Nanobody replacements against a Triplophysa pyrin domain-containing protein

Target, pyrin domain-containing protein from Triplophysa (possibly a single domain of it): MMSCVEELLENSLNDLLKDEWTRFLWHLKKHNFSASKLENANVLETVDMMIDQCKKDGAVELTLTILRKMNKNHQAELLEEKVKSSTQL

Starting nanobody, numbered sequentially rather than by an antibody scheme: QVQLVESGGGSVQAGGSLRLSCAASGRALRALRMAWFRQAPGKERENVAVISVVLGSTYYAESVKGRFTISRDNAKNTVYLQMNSLKPEDTAVYYCAALLEVSTPYPTEEDYDYWGQGTQVTVSS

Backbone model:
Amino acid sequence: MMSCVEELLENSLNDLLKDEWTRFLWHLKKHNFSASKLENANVLETVDMMIDQCKKDGAVELTLTILRKMNKNHQAELLEEKVKSSTQL
Amino acid sequence: QVQLVESGGGSVQAGGSLRLSCAASGRALRALRMAWFRQAPGKERENVAVISVVLGSTYYAESVKGRFTISRDNAKNTVYLQMNSLKPEDTAVYYCAALLEVSTPYPTEEDYDYWGQGTQVTVSS
Repeated sequence: MMSCVEELLENSLNDLLKDEWTRFLWHLKKHNFSASKLENANVLETVDMMIDQCKKDGAVELTLTILRKMNKNHQAELLEEKVKSSTQL
Repeated sequence: QVQLVESGGGSVQAGGSLRLSCAASGRALRALRMAWFRQAPGKERENVAVISVVLGSTYYAESVKGRFTISRDNAKNTVYLQMNSLKPEDTAVYYCAALLEVSTPYPTEEDYDYWGQGTQVTVSS
């Protein structure tokens, strides 16, 4: 079975450097996520929170939105391609 | 600076079908969601259908559910609205819209970044 949306998001976010991860979380706090919960969460827990609040579509879209704001455009393109190929038949 | 161009509007008798097209270019190529809205004379513009560009999920207004289908051709960067079983109350100007950033699970009309000029659909009895 191909990777699920959760795994694709986790893998993409695990590729961020420490300062980039901090900036990602900073953007995420601006989108109505609890700062205290984010401070205590690892990457996978953060992905679970995004999906819980925004559904799978929304979590992917929000991740792409934030990555583009951070000028991580190549990473955003790779994630988009992986998600599209994992859901196409 | 035209980002969205609608076509395919026209006049049709009730029960008929039309297919609207919306070709995206420029910055609209980065849209995460594409949508169709419509505005009948004297009424507020309403969302008709939405498609998520990446996952392909679709959403429809209750008034068109089962009759209209939104789809996207990624190679042509074109979104379609197939309208079947048309009724006089479907008469409206139809607008294509593009949403570049998705920051909320329920975007409203005001969140959409680019709009087409609209195409008239007229359904006669």

All structures and binding effects here come from computation, and none is measured.

Mutant 1. The replacement p.Leu32Asp falls in CDR1, where the binder's leucine rests against target Glu61 and Leu64. With this change, the binder ends up binding far worse in the prediction. No reliable bound arrangement emerges. Aspartate removes a hydrophobic contact and brings a negative charge toward Glu61, and either could be responsible. The starting design stays as the baseline, the best design so far.

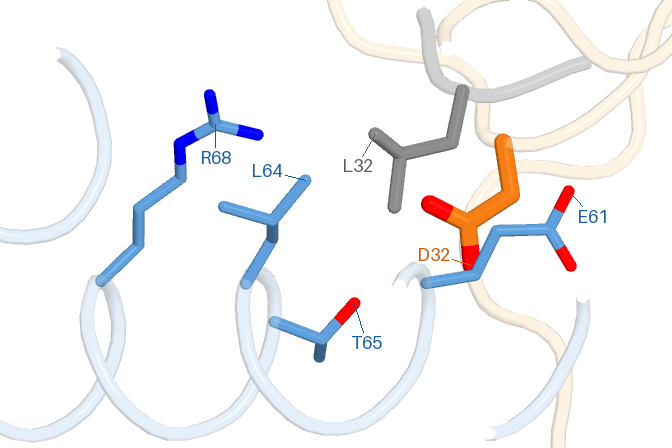
Close-up of p.Leu32Asp with the old side chain in gray, the new one in orange, and target Glu61, Leu64, Thr65 and Arg68 in blue. In every panel, a dashed line is a polar contact in that particular model; some don't hold up in repeat predictions, and the text doesn't count them.

Mutant 2. In CDR2, p.Ser57Asn changes a serine that hydrogen-bonds to target Asp57. Introducing it leaves the predicted affinity essentially unchanged. Asparagine keeps the hydrogen bond and also lies against Asp57. Both side chains can donate to a carboxylate, which probably makes them interchangeable here. The baseline keeps serine.

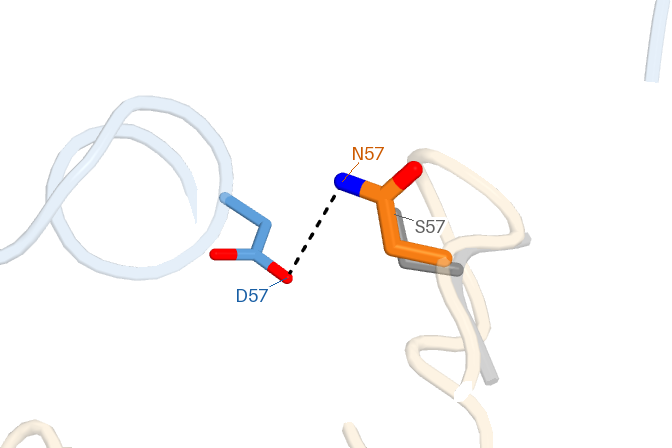
Close-up of binder p.Ser57Asn with target Asp57.

Mutant 3. The replacement p.Leu32Ile exchanges the CDR1 leucine on target Glu61 and Leu64 for its isomer. The computed verdict is strongly destabilizing for binding. The model cannot place this mutant on the target with confidence. Isoleucine is just as hydrophobic but branches closer to the backbone, so the site seems to depend on leucine's shape as well as its nonpolar character. Leucine stays.

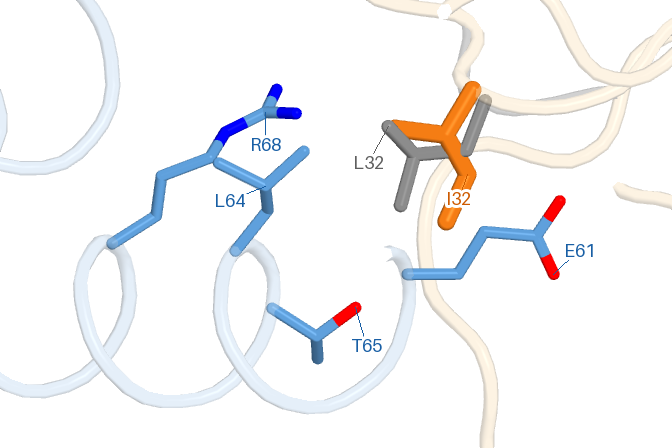
Close-up of p.Leu32Ile with target Glu61, Leu64, Thr65 and Arg68.

Mutant 4. Next is p.Arg30His in CDR1, where the binder's arginine makes a backbone hydrogen bond with target Arg68 and holds a like charge near it. The replacement leaves the nanobody an about equally good binder, as modelled. Histidine preserves the backbone bond without the close pairing of positive charges. That repulsion apparently costs little, perhaps because water screens it. The baseline is unchanged.

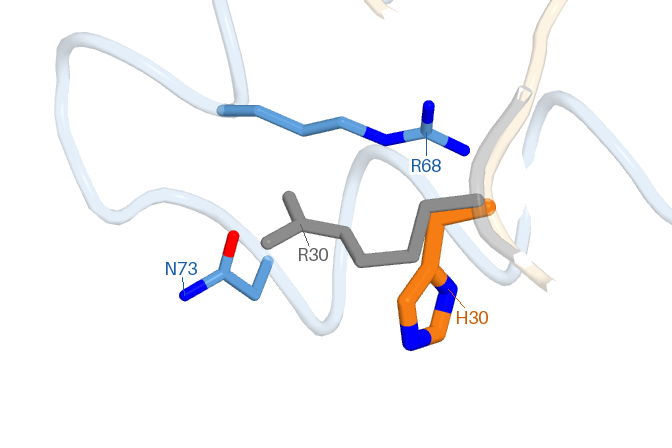
Close-up of p.Arg30His with target Arg68 and Asn73.

Mutant 5. With p.Arg30Gly, the same arginine, backbone-bonded to target Arg68, loses its side chain altogether. This renders the binder no more or less sticky in the prediction. Glycine only grazes Arg68, and the hydrogen bond is gone. Neither the side chain nor that bond appears to contribute much. The replacement is not adopted.

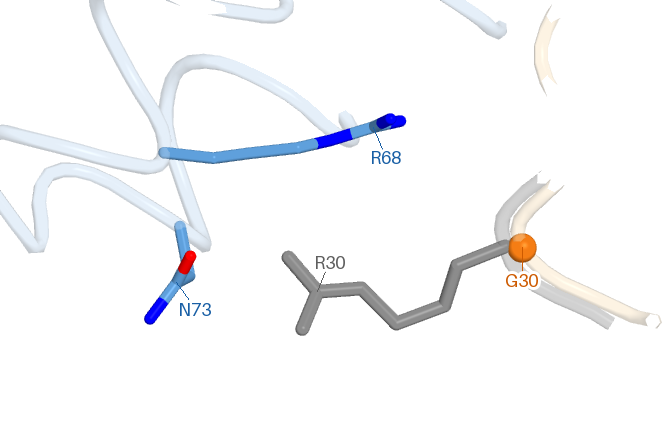
Close-up of p.Arg30Gly with target Arg68 and Asn73.

Mutant 6. Consider p.Ser52Asp, at a CDR2 serine that hydrogen-bonds to target Glu61. It is predicted to hurt binding severely. The calculation yields no trustworthy complex. A likely reason is that a hydrogen-bond donor gives way to a carboxylate, which faces the like charges of target Glu61 and Asp57. The baseline retains serine.

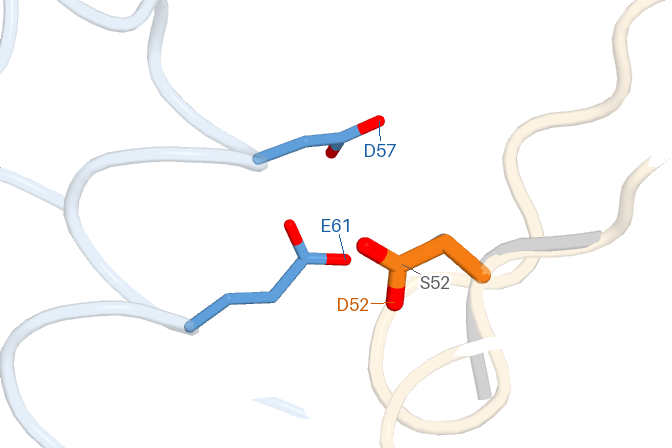
Close-up of p.Ser52Asp, laid onto the baseline's pose, with target Asp57 and Glu61.

Mutant 7. The replacement p.Leu32Glu puts a longer acid in place of the leucine touching target Glu61 and Leu64. Here the binder ends up with far worse predicted binding. Its position on the target is again unresolved. Extra reach does not rescue an acid, and the three substitutes together suggest a close, nonpolar fit suited to leucine, which remains.

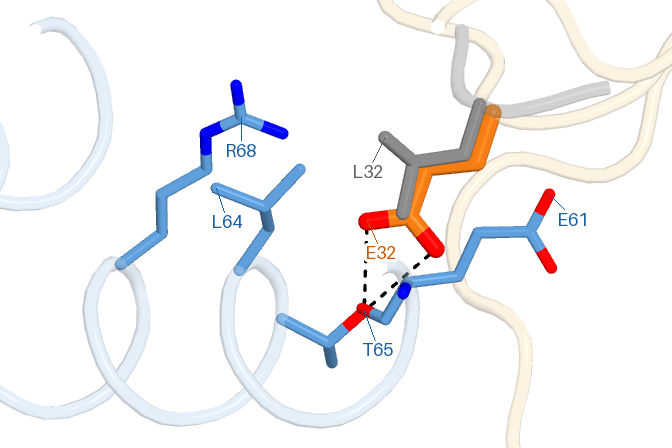
Close-up of p.Leu32Glu with target Glu61, Leu64, Thr65 and Arg68.

Mutant 8. In CDR1, p.Arg33Tyr changes an arginine that lies along target Glu61 and forms a salt bridge with it. Introducing tyrosine sharply decreases the computed affinity. No convincing binding mode is found. Tyrosine has bulk and a hydroxyl but no positive charge, so the missing salt bridge is a plausible cause. Arginine is kept.

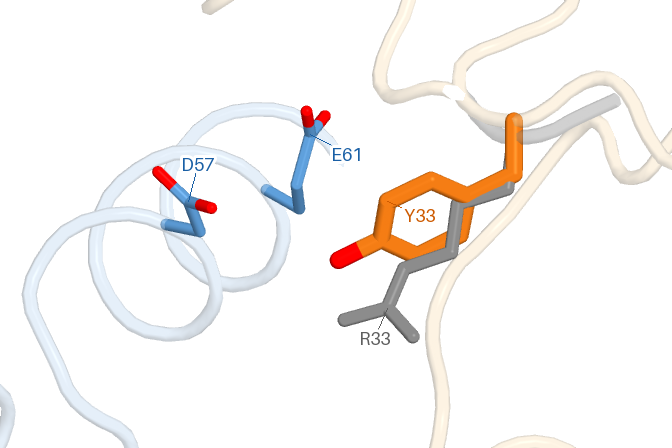
Close-up of p.Arg33Tyr with target Asp57 and Glu61.

Mutant 9. The replacement p.Tyr59Ile alters a CDR2 tyrosine that just brushes target Asp57. The predicted verdict is neutral for binding. Isoleucine makes no consistent contact with the target, and binder Leu55 slips away from target Lys56. Both contacts seem dispensable in this baseline, which stays as it is.

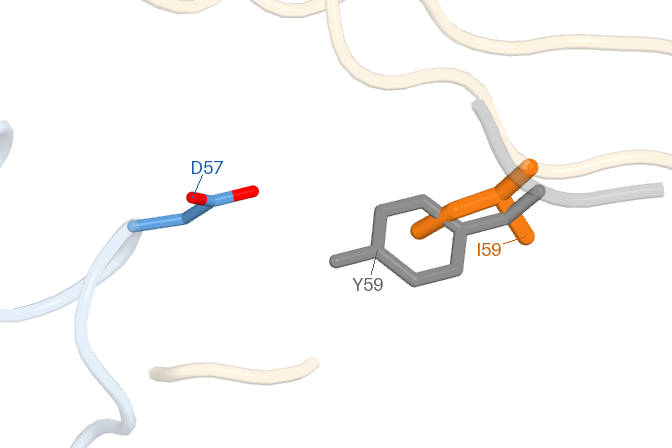
Close-up of p.Tyr59Ile with target Asp57.

Mutant 10. In CDR3, p.Thr108Ser removes a methyl group from a threonine with no lasting target contact. It leaves the nanobody a comparable binder by prediction. Serine also stays clear of the target, while binder Leu55 picks up a contact with target Thr87 to no evident benefit. The change is probably too small and too remote to matter, and it is not carried forward.

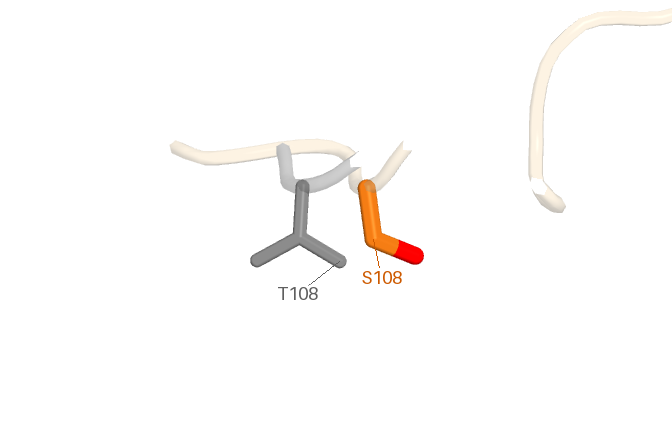
Close-up of p.Thr108Ser, with no target residue near enough to be drawn.

Mutant 11. The replacement p.Leu55Arg changes the CDR2 leucine that sits against target Lys56, Asp57 and Val83. It renders the binder stickier toward the target in the model. Arginine keeps those contacts and adds a salt bridge to Asp57. Its long aliphatic stem can apparently do leucine's job while its charged tip pairs with the acid. This mutant becomes the baseline.

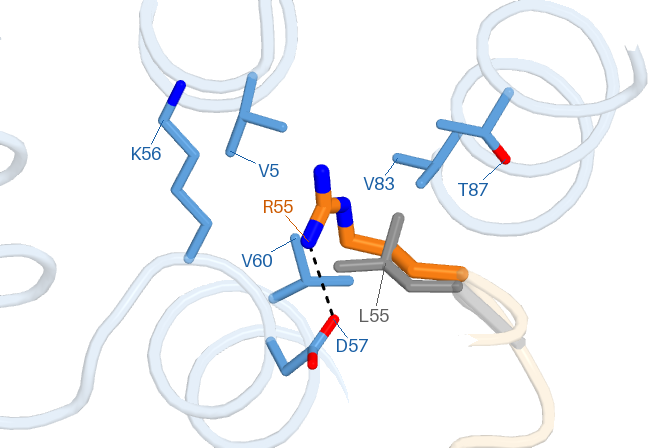
Close-up of p.Leu55Arg with target Val5, Lys56, Asp57, Val60, Val83 and Thr87.

Mutant 12. Now p.Ser52Thr adds a methyl group to the CDR2 serine that hydrogen-bonds to target Glu61. It is expected to help binding. Threonine settles against target Asp57 and no longer makes the Glu61 bond, while binder framework Arg72 moves away from the like charge of target Lys84. A snugger fit without added charge may explain the gain, though the contacts do not establish this. The baseline now carries Arg55 and Thr52.

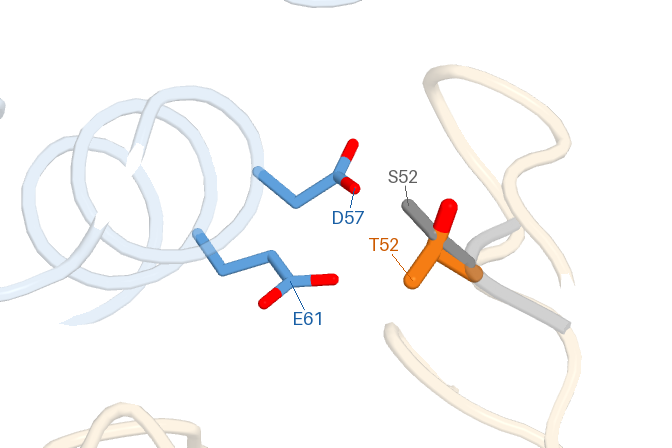
Close-up of p.Ser52Thr with target Asp57 and Glu61.

Mutant 13. With p.Arg33Gly, the binder gives up the side chain that lies on target Glu61 and pairs with its charge. It ends up binding far worse, according to the prediction. No dependable complex is obtained. Glycine cannot cause crowding, so the loss points to something arginine supplies, probably the salt bridge and packing, although a floppier loop may contribute. The baseline stands.

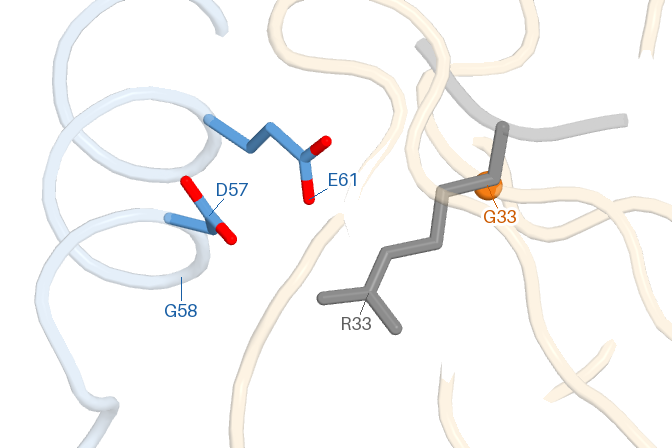
Close-up of p.Arg33Gly with target Asp57, Gly58 and Glu61.

Mutant 14. In CDR3, p.Ser103Tyr enlarges a serine that touches target His31. Introducing it increases the predicted affinity. Tyrosine keeps the His31 contact and extends to target Thr65, so its ring likely covers surface that serine cannot reach. Binder Arg72 is back near target Lys84, evidently without cancelling the gain. Tyr103 joins Arg55 and Thr52 in the baseline.

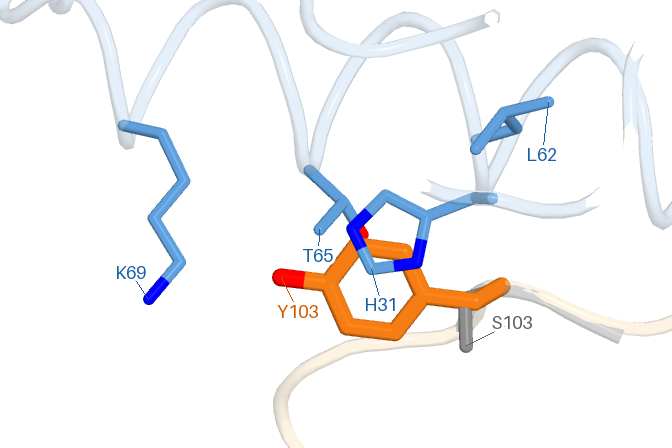
Close-up of p.Ser103Tyr with target His31, Leu62, Thr65 and Lys69.

Mutant 15. The replacement p.Arg33His puts an imidazole ring where arginine packs and forms a salt bridge with target Glu61. The modelled verdict is heavily destabilizing for binding. Histidine makes a hydrogen bond to Glu61 but no salt bridge, and binder Arg55 loses a contact it has by now with target Val5. Histidine is shorter and mostly uncharged, so this result, like those for tyrosine and glycine, suggests that Glu61 needs a long, positive partner. Arginine stays.

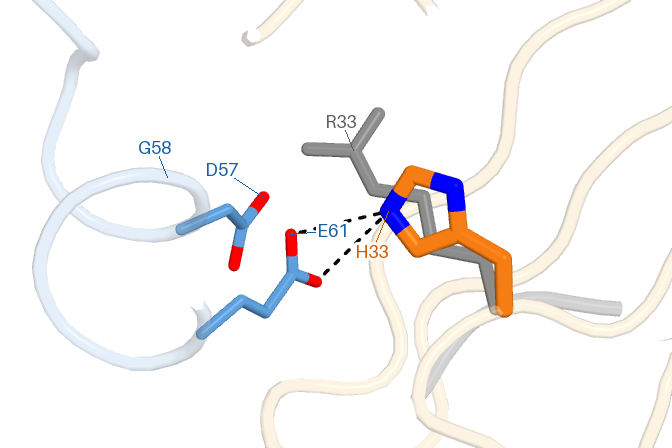
Close-up of p.Arg33His with target Asp57, Gly58 and Glu61.

Mutant 16. In CDR3, p.Val102Thr changes a valine that nestles against target Glu61 and makes a backbone hydrogen bond with target Thr65. It leaves the nanobody a much weaker binder in the prediction. The model finds no credible docking arrangement. Threonine has nearly the same shape, so the likely cost is a hydroxyl losing its water where a methyl group used to fit. The baseline keeps valine.

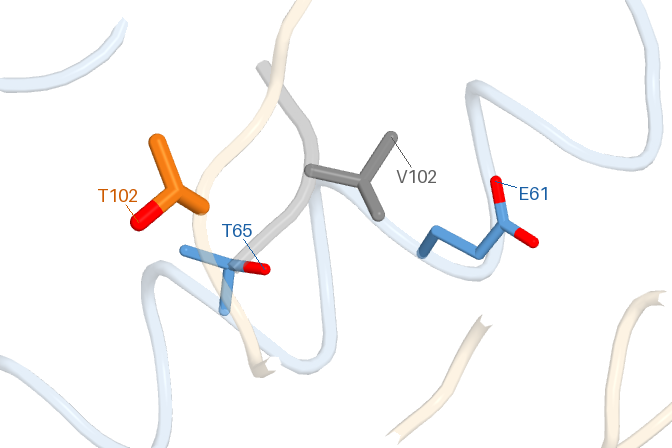
Close-up of p.Val102Thr, laid onto the baseline's pose, with target Glu61 and Thr65.

Mutant 17. The replacement p.Val53Leu lengthens a CDR2 valine in only glancing contact with target Lys84. It renders the binder about as sticky as before, as computed. Leucine is equally marginal to the interface. Binder Arg72 again moves away from Lys84, with no clear gain, which suggests that this repulsion is minor. Valine is retained.

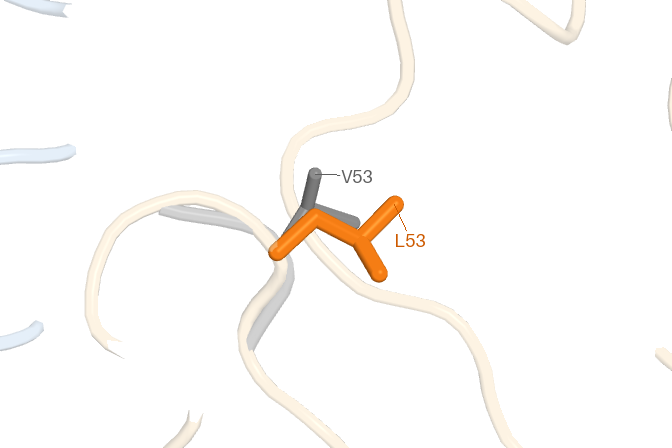
Close-up of p.Val53Leu, with no target residue close enough to appear.

Mutant 18. Take p.Thr52Arg, at the CDR2 threonine resting on target Asp57. It hurts predicted binding. Arginine lies against both Asp57 and Glu61 of the target but forms a salt bridge with neither, and binder Tyr59 loses the hydrogen bond it now makes to Asp57. The large side chain probably disturbs its neighbours without placing its charge usefully. Threonine remains in the baseline.

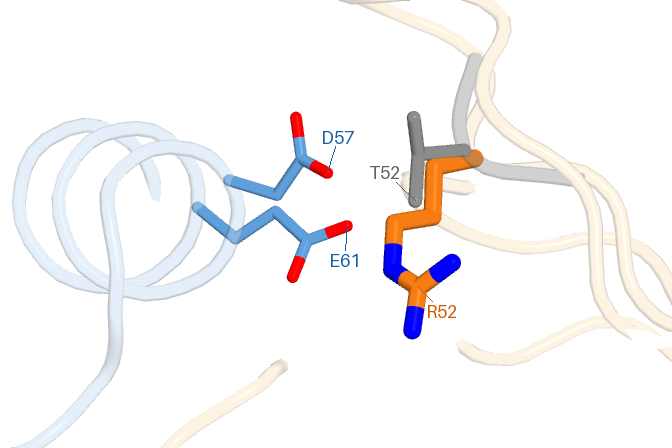
Close-up of p.Thr52Arg with target Asp57 and Glu61.

Mutant 19. With p.Arg30Lys, another basic residue replaces the CDR1 arginine that is backbone-bonded to target Arg68 and close to its charge. The binder ends up with about the same predicted binding. Lysine keeps the backbone bond, and its charge does not sit close to Arg68. As with histidine and glycine, the side chain seems to matter little. The baseline is unchanged.

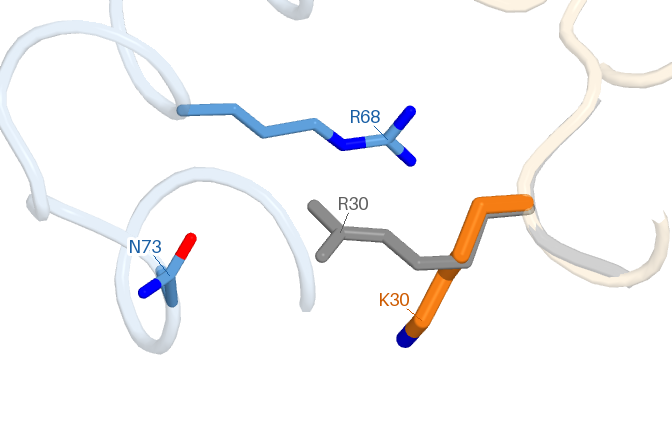
Close-up of p.Arg30Lys with target Arg68 and Asn73.

The best design overall is mutant 14, which carries p.Ser52Thr, p.Leu55Arg and p.Ser103Tyr. It is predicted to bind far better than the starting nanobody, and its interface is modelled with confidence.

Final nanobody: QVQLVESGGGSVQAGGSLRLSCAASGRALRALRMAWFRQAPGKERENVAVITVVRGSTYYAESVKGRFTISRDNAKNTVYLQMNSLKPEDTAVYYCAALLEVYTPYPTEEDYDYWGQGTQVTVSS

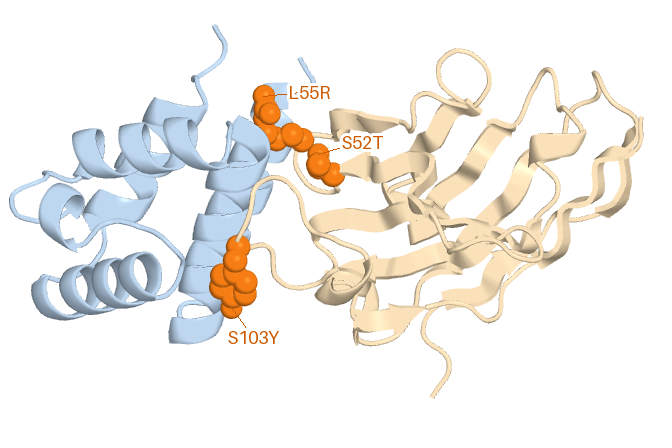
The whole final complex, with the target in pale blue, the binder in pale orange and the side chains that differ from the start as orange spheres.

The predictions favor a binder organized around the target's acidic Asp57 and Glu61. Each is best served by a salt bridge from a binder arginine, Arg33 for Glu61 and Arg55 for Asp57, with the latter also touching target Val5 and Val83. Binder position 52, beside these acids, does best with a small, neutral side chain, threonine over serine. Binder position 57 can hydrogen-bond to Asp57 through either serine or asparagine.

Around these charges, the predictions favor closely fitted packing: binder Leu32 on target Glu61 and Leu64, binder Val102 on target Glu61, and the aromatic binder Tyr103 across target His31 and Thr65. Binder Val54 on target Val60, Glu80 and Val83, and the salt bridge from binder Glu101 to target Lys69, also belong to the modelled interface, but their importance is untested.

Binder positions 30, 53, 59 and 108 tolerate the replacements tried, and separating like charges at the interface's edge brings no clear predicted benefit by itself. What the predictions disfavor is an acid at binder position 32 or 52, a bulky arginine at 52, and loss of the arginine at 33. The same goes for seemingly conservative changes to the nonpolar contacts, namely isoleucine at 32 and threonine at 102.